# A nanobody against ThiS

An aspartate sits in a loop of the bacterial thiamine biosynthesis protein ThiS, offering hydrogen bonds beside a stretch of hydrophobic surface. ThiS is the target here, and the binder is a 119-residue nanobody.

Target sequence: MGKMTQTQDPPGHIRVVVNGFEETVSPEFSIYDLMARLREGDRDLIVEHNGRFVFPARYKTTRLSPGDRIEMINPNFGG

Starting binder: QVQLVESGGGLVQPGGSLRLSCAASGFTISDFSTYWVRQAPGKGPEWLSHMWSKSDATKYTDSVKGRFTISRDNAKNTLYLQMNSLKPDDTAVYYCVAYRMDGDIIEYWGQGTQVTVSS

Folding the sequences together gives this model.
Amino acid sequence: MGKMTQTQDPPGHIRVVVNGFEETVSPEFSIYDLMARLREGDRDLIVEHNGRFVFPARYKTTRLSPGDRIEMINPNFGG
Amino acid sequence: QVQLVESGGGLVQPGGSLRLSCAASGFTISDFSTYWVRQAPGKGPEWLSHMWSKSDATKYTDSVKGRFTISRDNAKNTLYLQMNSLKPDDTAVYYCVAYRMDGDIIEYWGQGTQVTVSS
């Protein structure tokens, strides 16, 4: 009898890379949802999605795809 | 009443320079992050440059790096875009935008100023 291995990821979730780190998220996530999950929602950031600037007005409507690269860029705080 | 007013656009020959101004009223511009966007005829908006709130940190899109400079004069409550080495492809309506994340996204746009680069 084979034992089914249950993954910890919910079915249909996608993997994206945020600031070089892999994140597993719902396919329904927007940039805004990702910012909220990472506790960046109150921060004044530049967001790039696959090398392209995301207008803040588009945060809630910009969807993620498997393998997407997101850069959340803060000003340099330490030099 | 909140307002952003761009000025300084016009007709210039290739290789020329212009300085755009964006005067803010009804709010303190240094409390907001700001950016410049342009829209050429028949194209979508293109982000050009960003300046973070409360600092002098800046970032530029590749196509304008080394030619355009964003700056802010807090005493005049005004954002600037110095544009050098202008090319015909820089022809567009230029907008300044101020935004702030404060529970919600607050975003103010200017009316735009036309820049035309033509021989």
């Amino acid at each position: 009898m084979g034992k089914m291995t249950q993954t910890q990821d919910p079915p249909g979730h996608i993997r994206v890379v945020v600031n070089g780190f892999e994140e597993t998220v719902s396919p329904e996530f927007s940039i805004y949802d990702l910012m909220a999950r990472l506790r960046e929602g109150d921060r004044d950031l530049i967001v790039e999605h696959n090398g392209r600037f995301v207008f803040p007005a588009r945060y809630k409507t910009t969807r993620l795809s498997p393998g997407d690269r997101i850069e959340m860029i803060n000003p340099n705080f330490g030099g | 009443q909140v307002q952003l007013v761009e000025s300084g656009g016009g007709l210039v020959q290739p290789g020329g320079s212009l300085r755009l101004s964006c005067a803010a009223s009804g709010f303190t511009i240094s409390d907001f992050s700001t950016y410049w966007v342009r829209q050429a005829p028949g194209k979508g908006p293109e982000w050009l440059s960003h300046m973070w709130s409360k600092s002098d940190a800046t970032k530029y899109t590749d196509s304008v790096k080394g030619r355009f400079t964003i700056s802010r004069d807090n005493a005049k409550n005004t954002l600037y875009l110095q544009m050098n080495s202008l090319k015909p492809d820089d022809t567009a309506v230029y907008y300044c935008v101020a935004y702030r994340m404060d529970g919600d996204i607050i975003e103010y746009w200017g009316q735009g100023t036309q820049v035309t680069v033509s021989s």

Every structure and every effect on binding is a computational judgment of a modelled interface, not a measurement. Numbering runs sequentially along each chain, which makes that aspartate target D44. Each round edits the reference, meaning the best binder so far.

## CDR2 and the aspartate loop

What is the predicted effect of H50→W, W52→N and D104→L on binding? Strongly negative, with no reliable placement of the binder. In the reference, W52 hydrogen-bonds to the backbone of target D44 and lies against target I46, I73, N74 and P75. Asparagine probably cannot cover that surface, though the accompanying edits may share the blame.

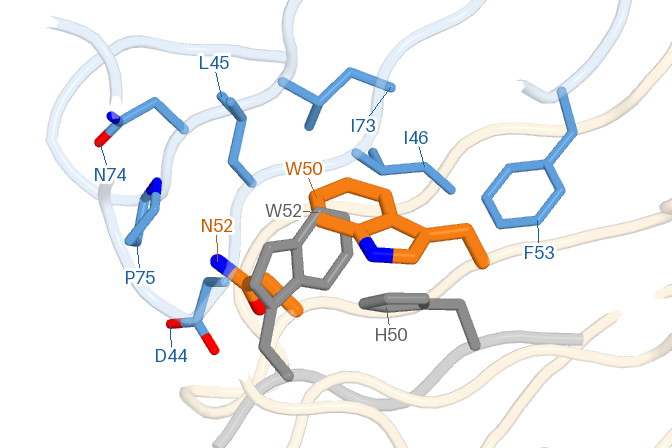
W52→N and H50→W near target D44, I46 and I73, with old side chains gray, new ones orange and target residues blue. These views use one predicted model apiece and draw its polar contacts as dashes; some don't hold up in repeat predictions, and the text doesn't count them.

Do S33→H, H50→W and I105→D do anything to binding? Yes, they are predicted to weaken it greatly. Binder S33 ordinarily hydrogen-bonds to target D44, while H50 rests on target I46. Larger rings may crowd both spots, and aspartate brings a charge to the nonpolar contact with target P56 and Y59.

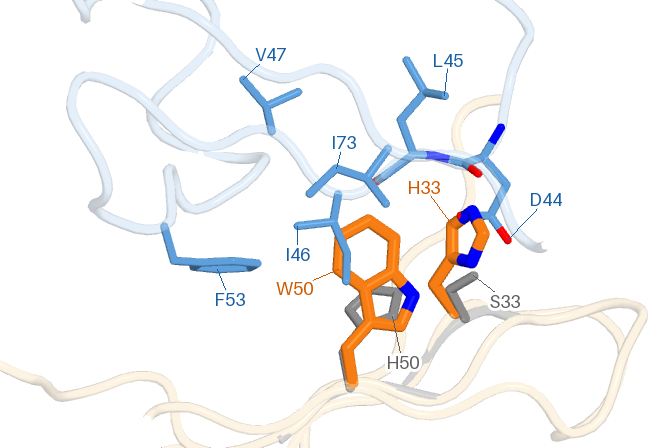
H50→W and S33→H, laid onto the reference pose near target D44 and I46.

Compared with the reference, does the version with Y99→D, M101→Q and E107→M bind better? No, predicted binding declines sharply. In CDR3, Y99 touches target P56 and hydrogen-bonds to the backbone of target L45, while M101 leans on target Y59. More polar replacements plausibly suit this patch poorly.

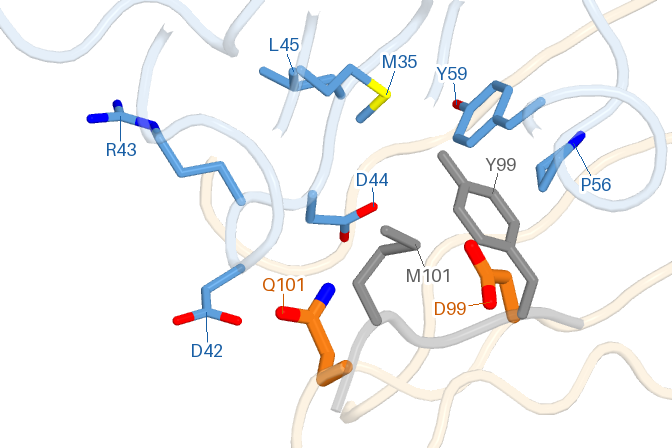
M101→Q and Y99→D, laid onto the reference pose near target L45, P56 and Y59.

## The patch around target P56

How do Y35→E and M101→F affect computed binding? Very negatively. The ring of Y35, in CDR1, nestles against target F53, F55 and P56, where burying a glutamate would probably be costly. The variant finds no dependable pose, so the part played by the new phenylalanine is unclear.

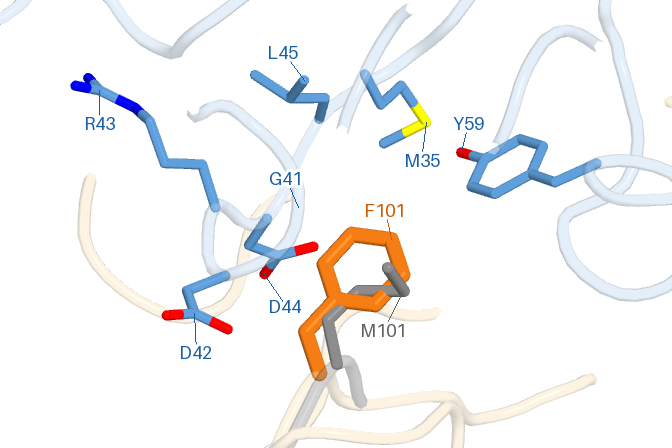
M101→F, laid onto the reference pose near target M35, R43 and Y59.

Do Y99→M and I105→L change binding at all? Yes, they weaken it severely in the prediction. Both original residues touch target P56, and both replacements are hydrophobic. Methionine lacks tyrosine's ring and hydroxyl, however, and leucine branches differently from isoleucine, suggesting that greasiness alone is insufficient.

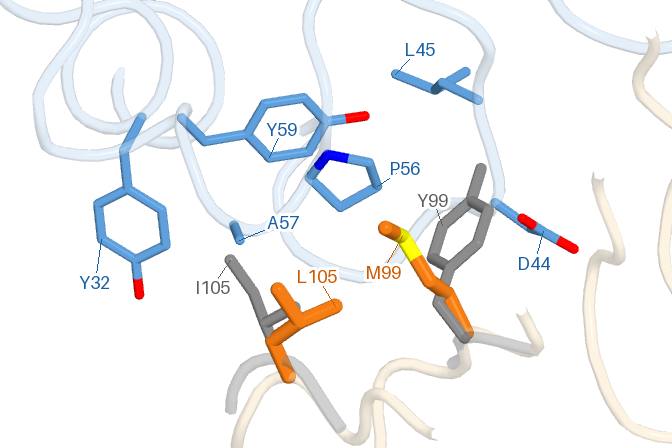
Y99→M and I105→L, laid onto the reference pose near target L45, P56 and Y59.

Do S33→T, Y35→M and W52→R improve on the reference? No, modelled binding falls steeply. Threonine retains a hydroxyl that could serve target D44, but the binder gives up the rings covering target F53 and F55 on one side and I46 and I73 on the other. Flexible chains may be poor substitutes for those flat faces.

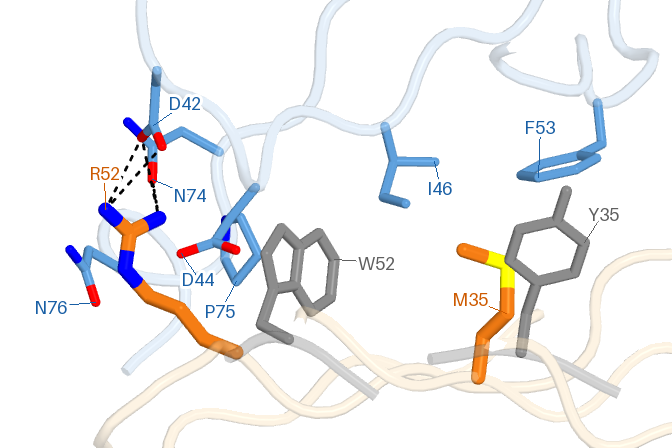
W52→R and Y35→M near target D44, I46 and F53.

What effect is expected from Y35→K, W52→Y and Y99→I? A strongly negative one. Lysine brings charge to the target's phenylalanine patch, tyrosine offers target I46 and I73 a smaller ring, and isoleucine's side chain cannot hydrogen-bond to target L45. Any of these could explain why no convincing complex emerges.

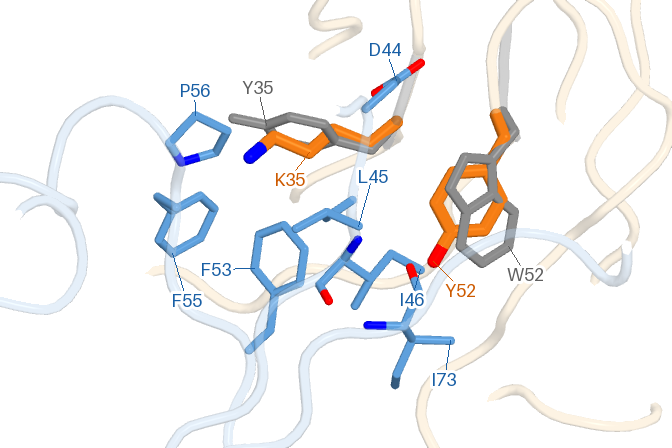
W52→Y and Y35→K, laid onto the reference pose near target I46, F53 and F55.

Do S53→A, Y99→I and I105→L make a difference? Yes, predicted binding is much weaker. Alanine removes a CDR2 hydroxyl that bonds to target D44, and the other edits reshape the surface facing target P56. Losing the ring at position 99 again accompanies a large decline, although it is not tested alone.

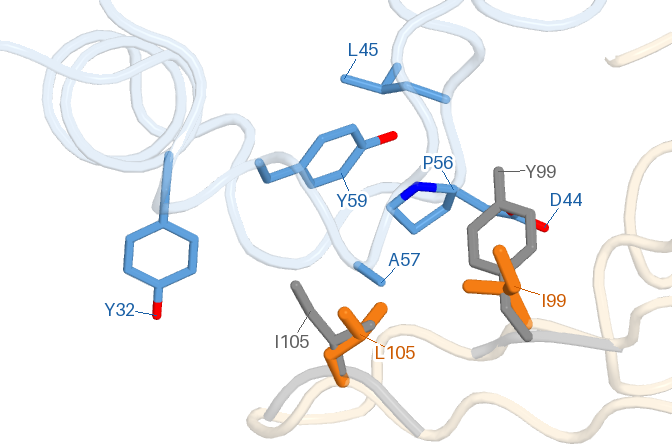
I105→L and Y99→I, laid onto the reference pose near target P56 and Y59.

Against the reference, is binding better with K59→R, Y99→W and G103→P? Yes, predicted binding improves, and all three edits enter the new reference. Binder R59 preserves the salt bridge to target E48 and contact with I73, but leaves I46. W99 still meets target P56 but lacks the hydrogen bond to L45, and P103 makes no lasting contact.

Binder S33 and the S53 backbone also lose their hydrogen bonds to target D44, and M101 parts from target Y59. These contacts do not explain the gain, though proline might help by stiffening CDR3.

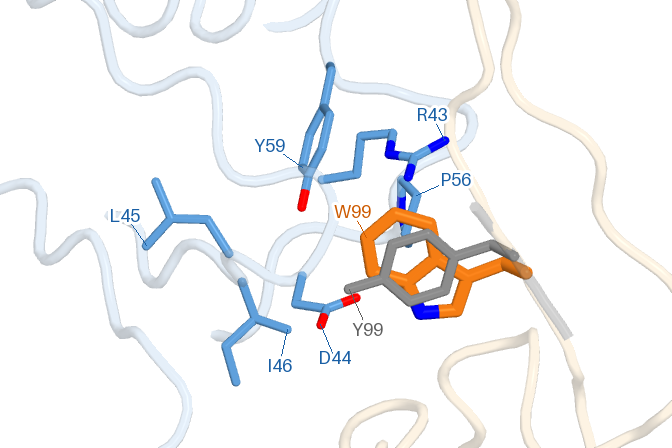
Y99→W near target L45, P56 and Y59.

## From target D44 to Y59

What do S33→A and S53→F do to predicted binding? The effect is negative. Binder A33 only grazes target D44, as serine does. The new phenylalanine lies against that aspartate and bonds to it through the backbone, but the serine's side-chain hydrogen bond is gone. A carboxylate may prefer a hydroxyl to a nonpolar neighbor.

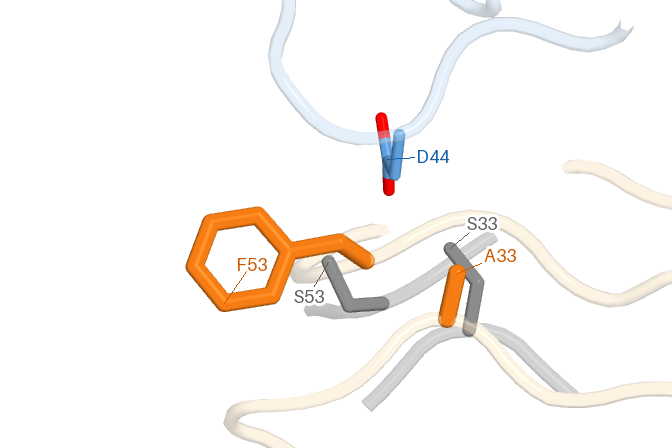
S53→F and S33→A beside target D44.

Do S33→L, R59→K and W99→Y alter binding? Yes, they are computed to weaken it. L33 gains contact with target D44 and I46, and Y99 reaches target Y59 as well as P56. K59 keeps the salt bridge to target E48 but loses I73, while binder A57 leaves target P75. Those losses may outweigh the gains, but the two reversions cannot be separated from the leucine.

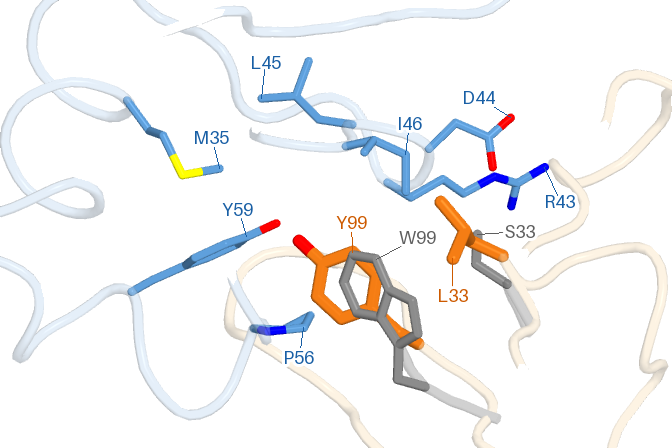
W99→Y and S33→L near target D44, I46, P56 and Y59.

Does the version with W99→I and I105→V outdo the reference? No, expected binding drops steeply, and no trustworthy pose remains. Both edits shrink CDR3 side chains that rest on target P56, perhaps leaving that proline poorly covered.

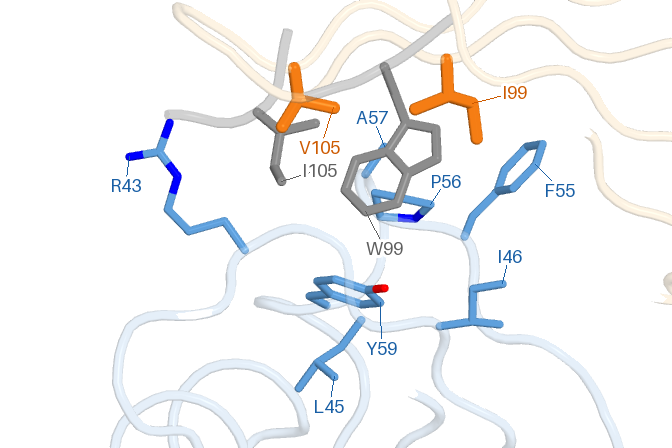
W99→I and I105→V around target P56.

What is the modelled effect of S53→K, I105→G and E107→P? Heavily negative. Lysine might seem a natural partner for target D44, but it replaces a short hydrogen-bonding side chain with a long one. Glycine also removes the side chain touching target P56, and proline may distort CDR3, so the cause remains unresolved.

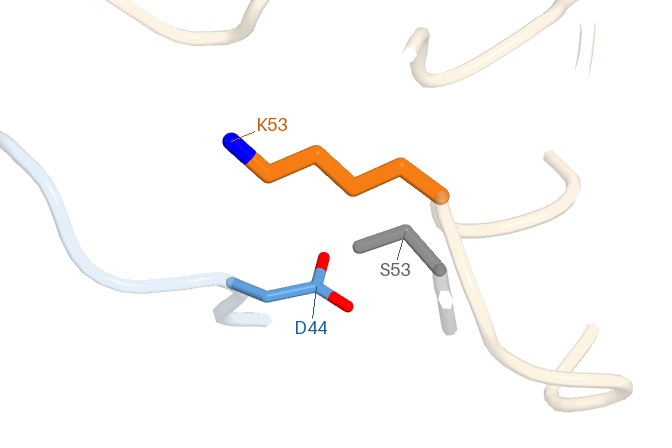
S53→K beside target D44.

## The edges of the site

Do S33→A and S55→G have any effect? Yes, they greatly weaken predicted binding. Glycine loses serine's faint contact with target P75, yet A33 settles against target D44, the binder's S53 backbone bonds to that aspartate, and W99 and M101 pick up target L45 and M35, respectively. The contacts do not account for the decline; a floppier CDR2 is one possibility.

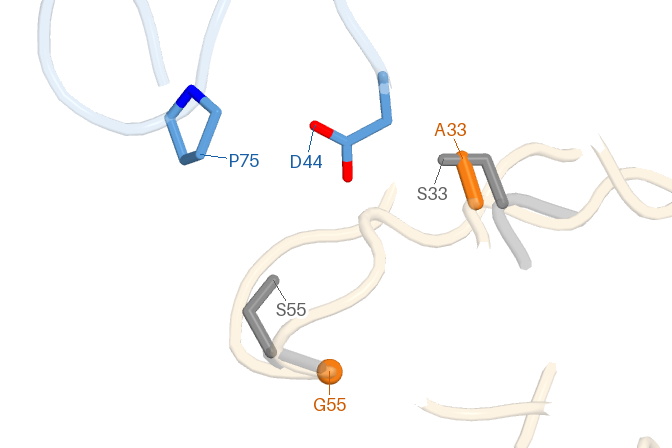
S33→A and S55→G near target D44 and P75.

Is binding improved over the reference by M101→I, D104→S and E107→Q? No, it is predicted to be far poorer. In the reference, M101 lies on target Y32, while D104 skims target K60 and E107 skims target P56 and A57. Branched isoleucine may lack methionine's reach, and removing negative charge may also matter.

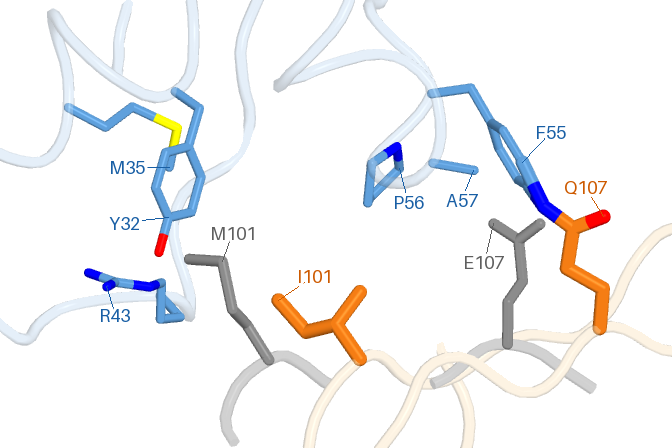
M101→I and E107→Q near target Y32, P56 and A57.

What is the predicted effect of S33→G and S55→F? Positive, and both edits are kept. Where serine only brushes target P75, the phenylalanine spreads across target P75, N76 and F77. The backbones of binder G33 and S53 now hydrogen-bond to target D44, which W99 also touches, and binder K54 gains a salt bridge with target D42. Glycine may make room for the aspartate while the ring extends the interface, but neither edit is isolated.

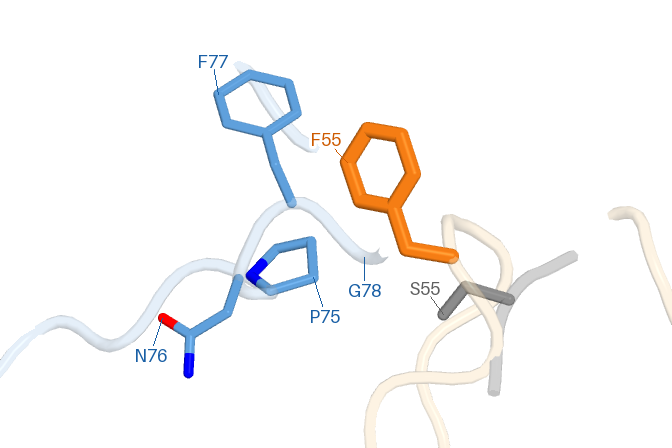
S55→F near target P75, N76 and F77.

## The whole interface

The best design carries S33→G, S55→F, K59→R, Y99→W and G103→P. Its predicted binding is far better than that of the starting binder, with moderate confidence in the modelled interface.

Final binder: QVQLVESGGGLVQPGGSLRLSCAASGFTISDFGTYWVRQAPGKGPEWLSHMWSKFDATRYTDSVKGRFTISRDNAKNTLYLQMNSLKPDDTAVYYCVAWRMDPDIIEYWGQGTQVTVSS

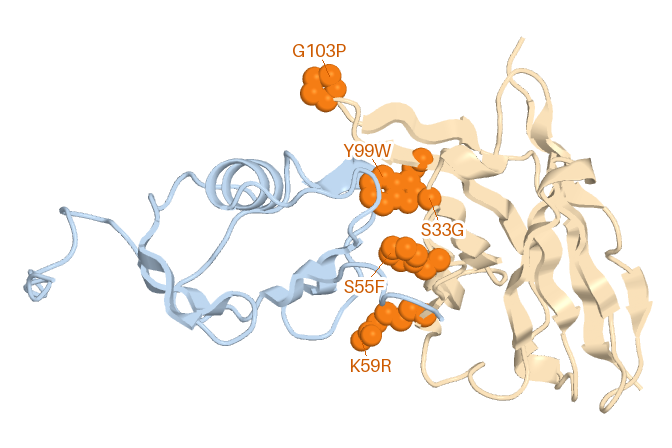
The final complex, with the target pale blue, the binder pale orange and side chains that differ from the start as orange spheres.

The predictions favor broad aromatic cover for this target's hydrophobic surface: binder Y35 and framework W47 on target F53 and F55, binder W52 on target I46 and I73, and binder F55 along target P75 to F77. In CDR3, they favor W99 and I105 over target P56 and Y59, with flexible M101 reaching target Y32 and M35.

Around target D44, they favor glycine at binder position 33 and serine at 53, both bonding through the backbone. Complementary charges complete the modelled site, with binder K54, R59, D102 and D104 pairing with target D42, E48, R43 and K60, respectively.

The predictions argue against removing the rings at binder positions 35, 52 and 99, putting charge on the hydrophobic patches, shrinking I105, or adding bulk at 33, 50 and 53. Because every round combines edits, each of these preferences remains an inference.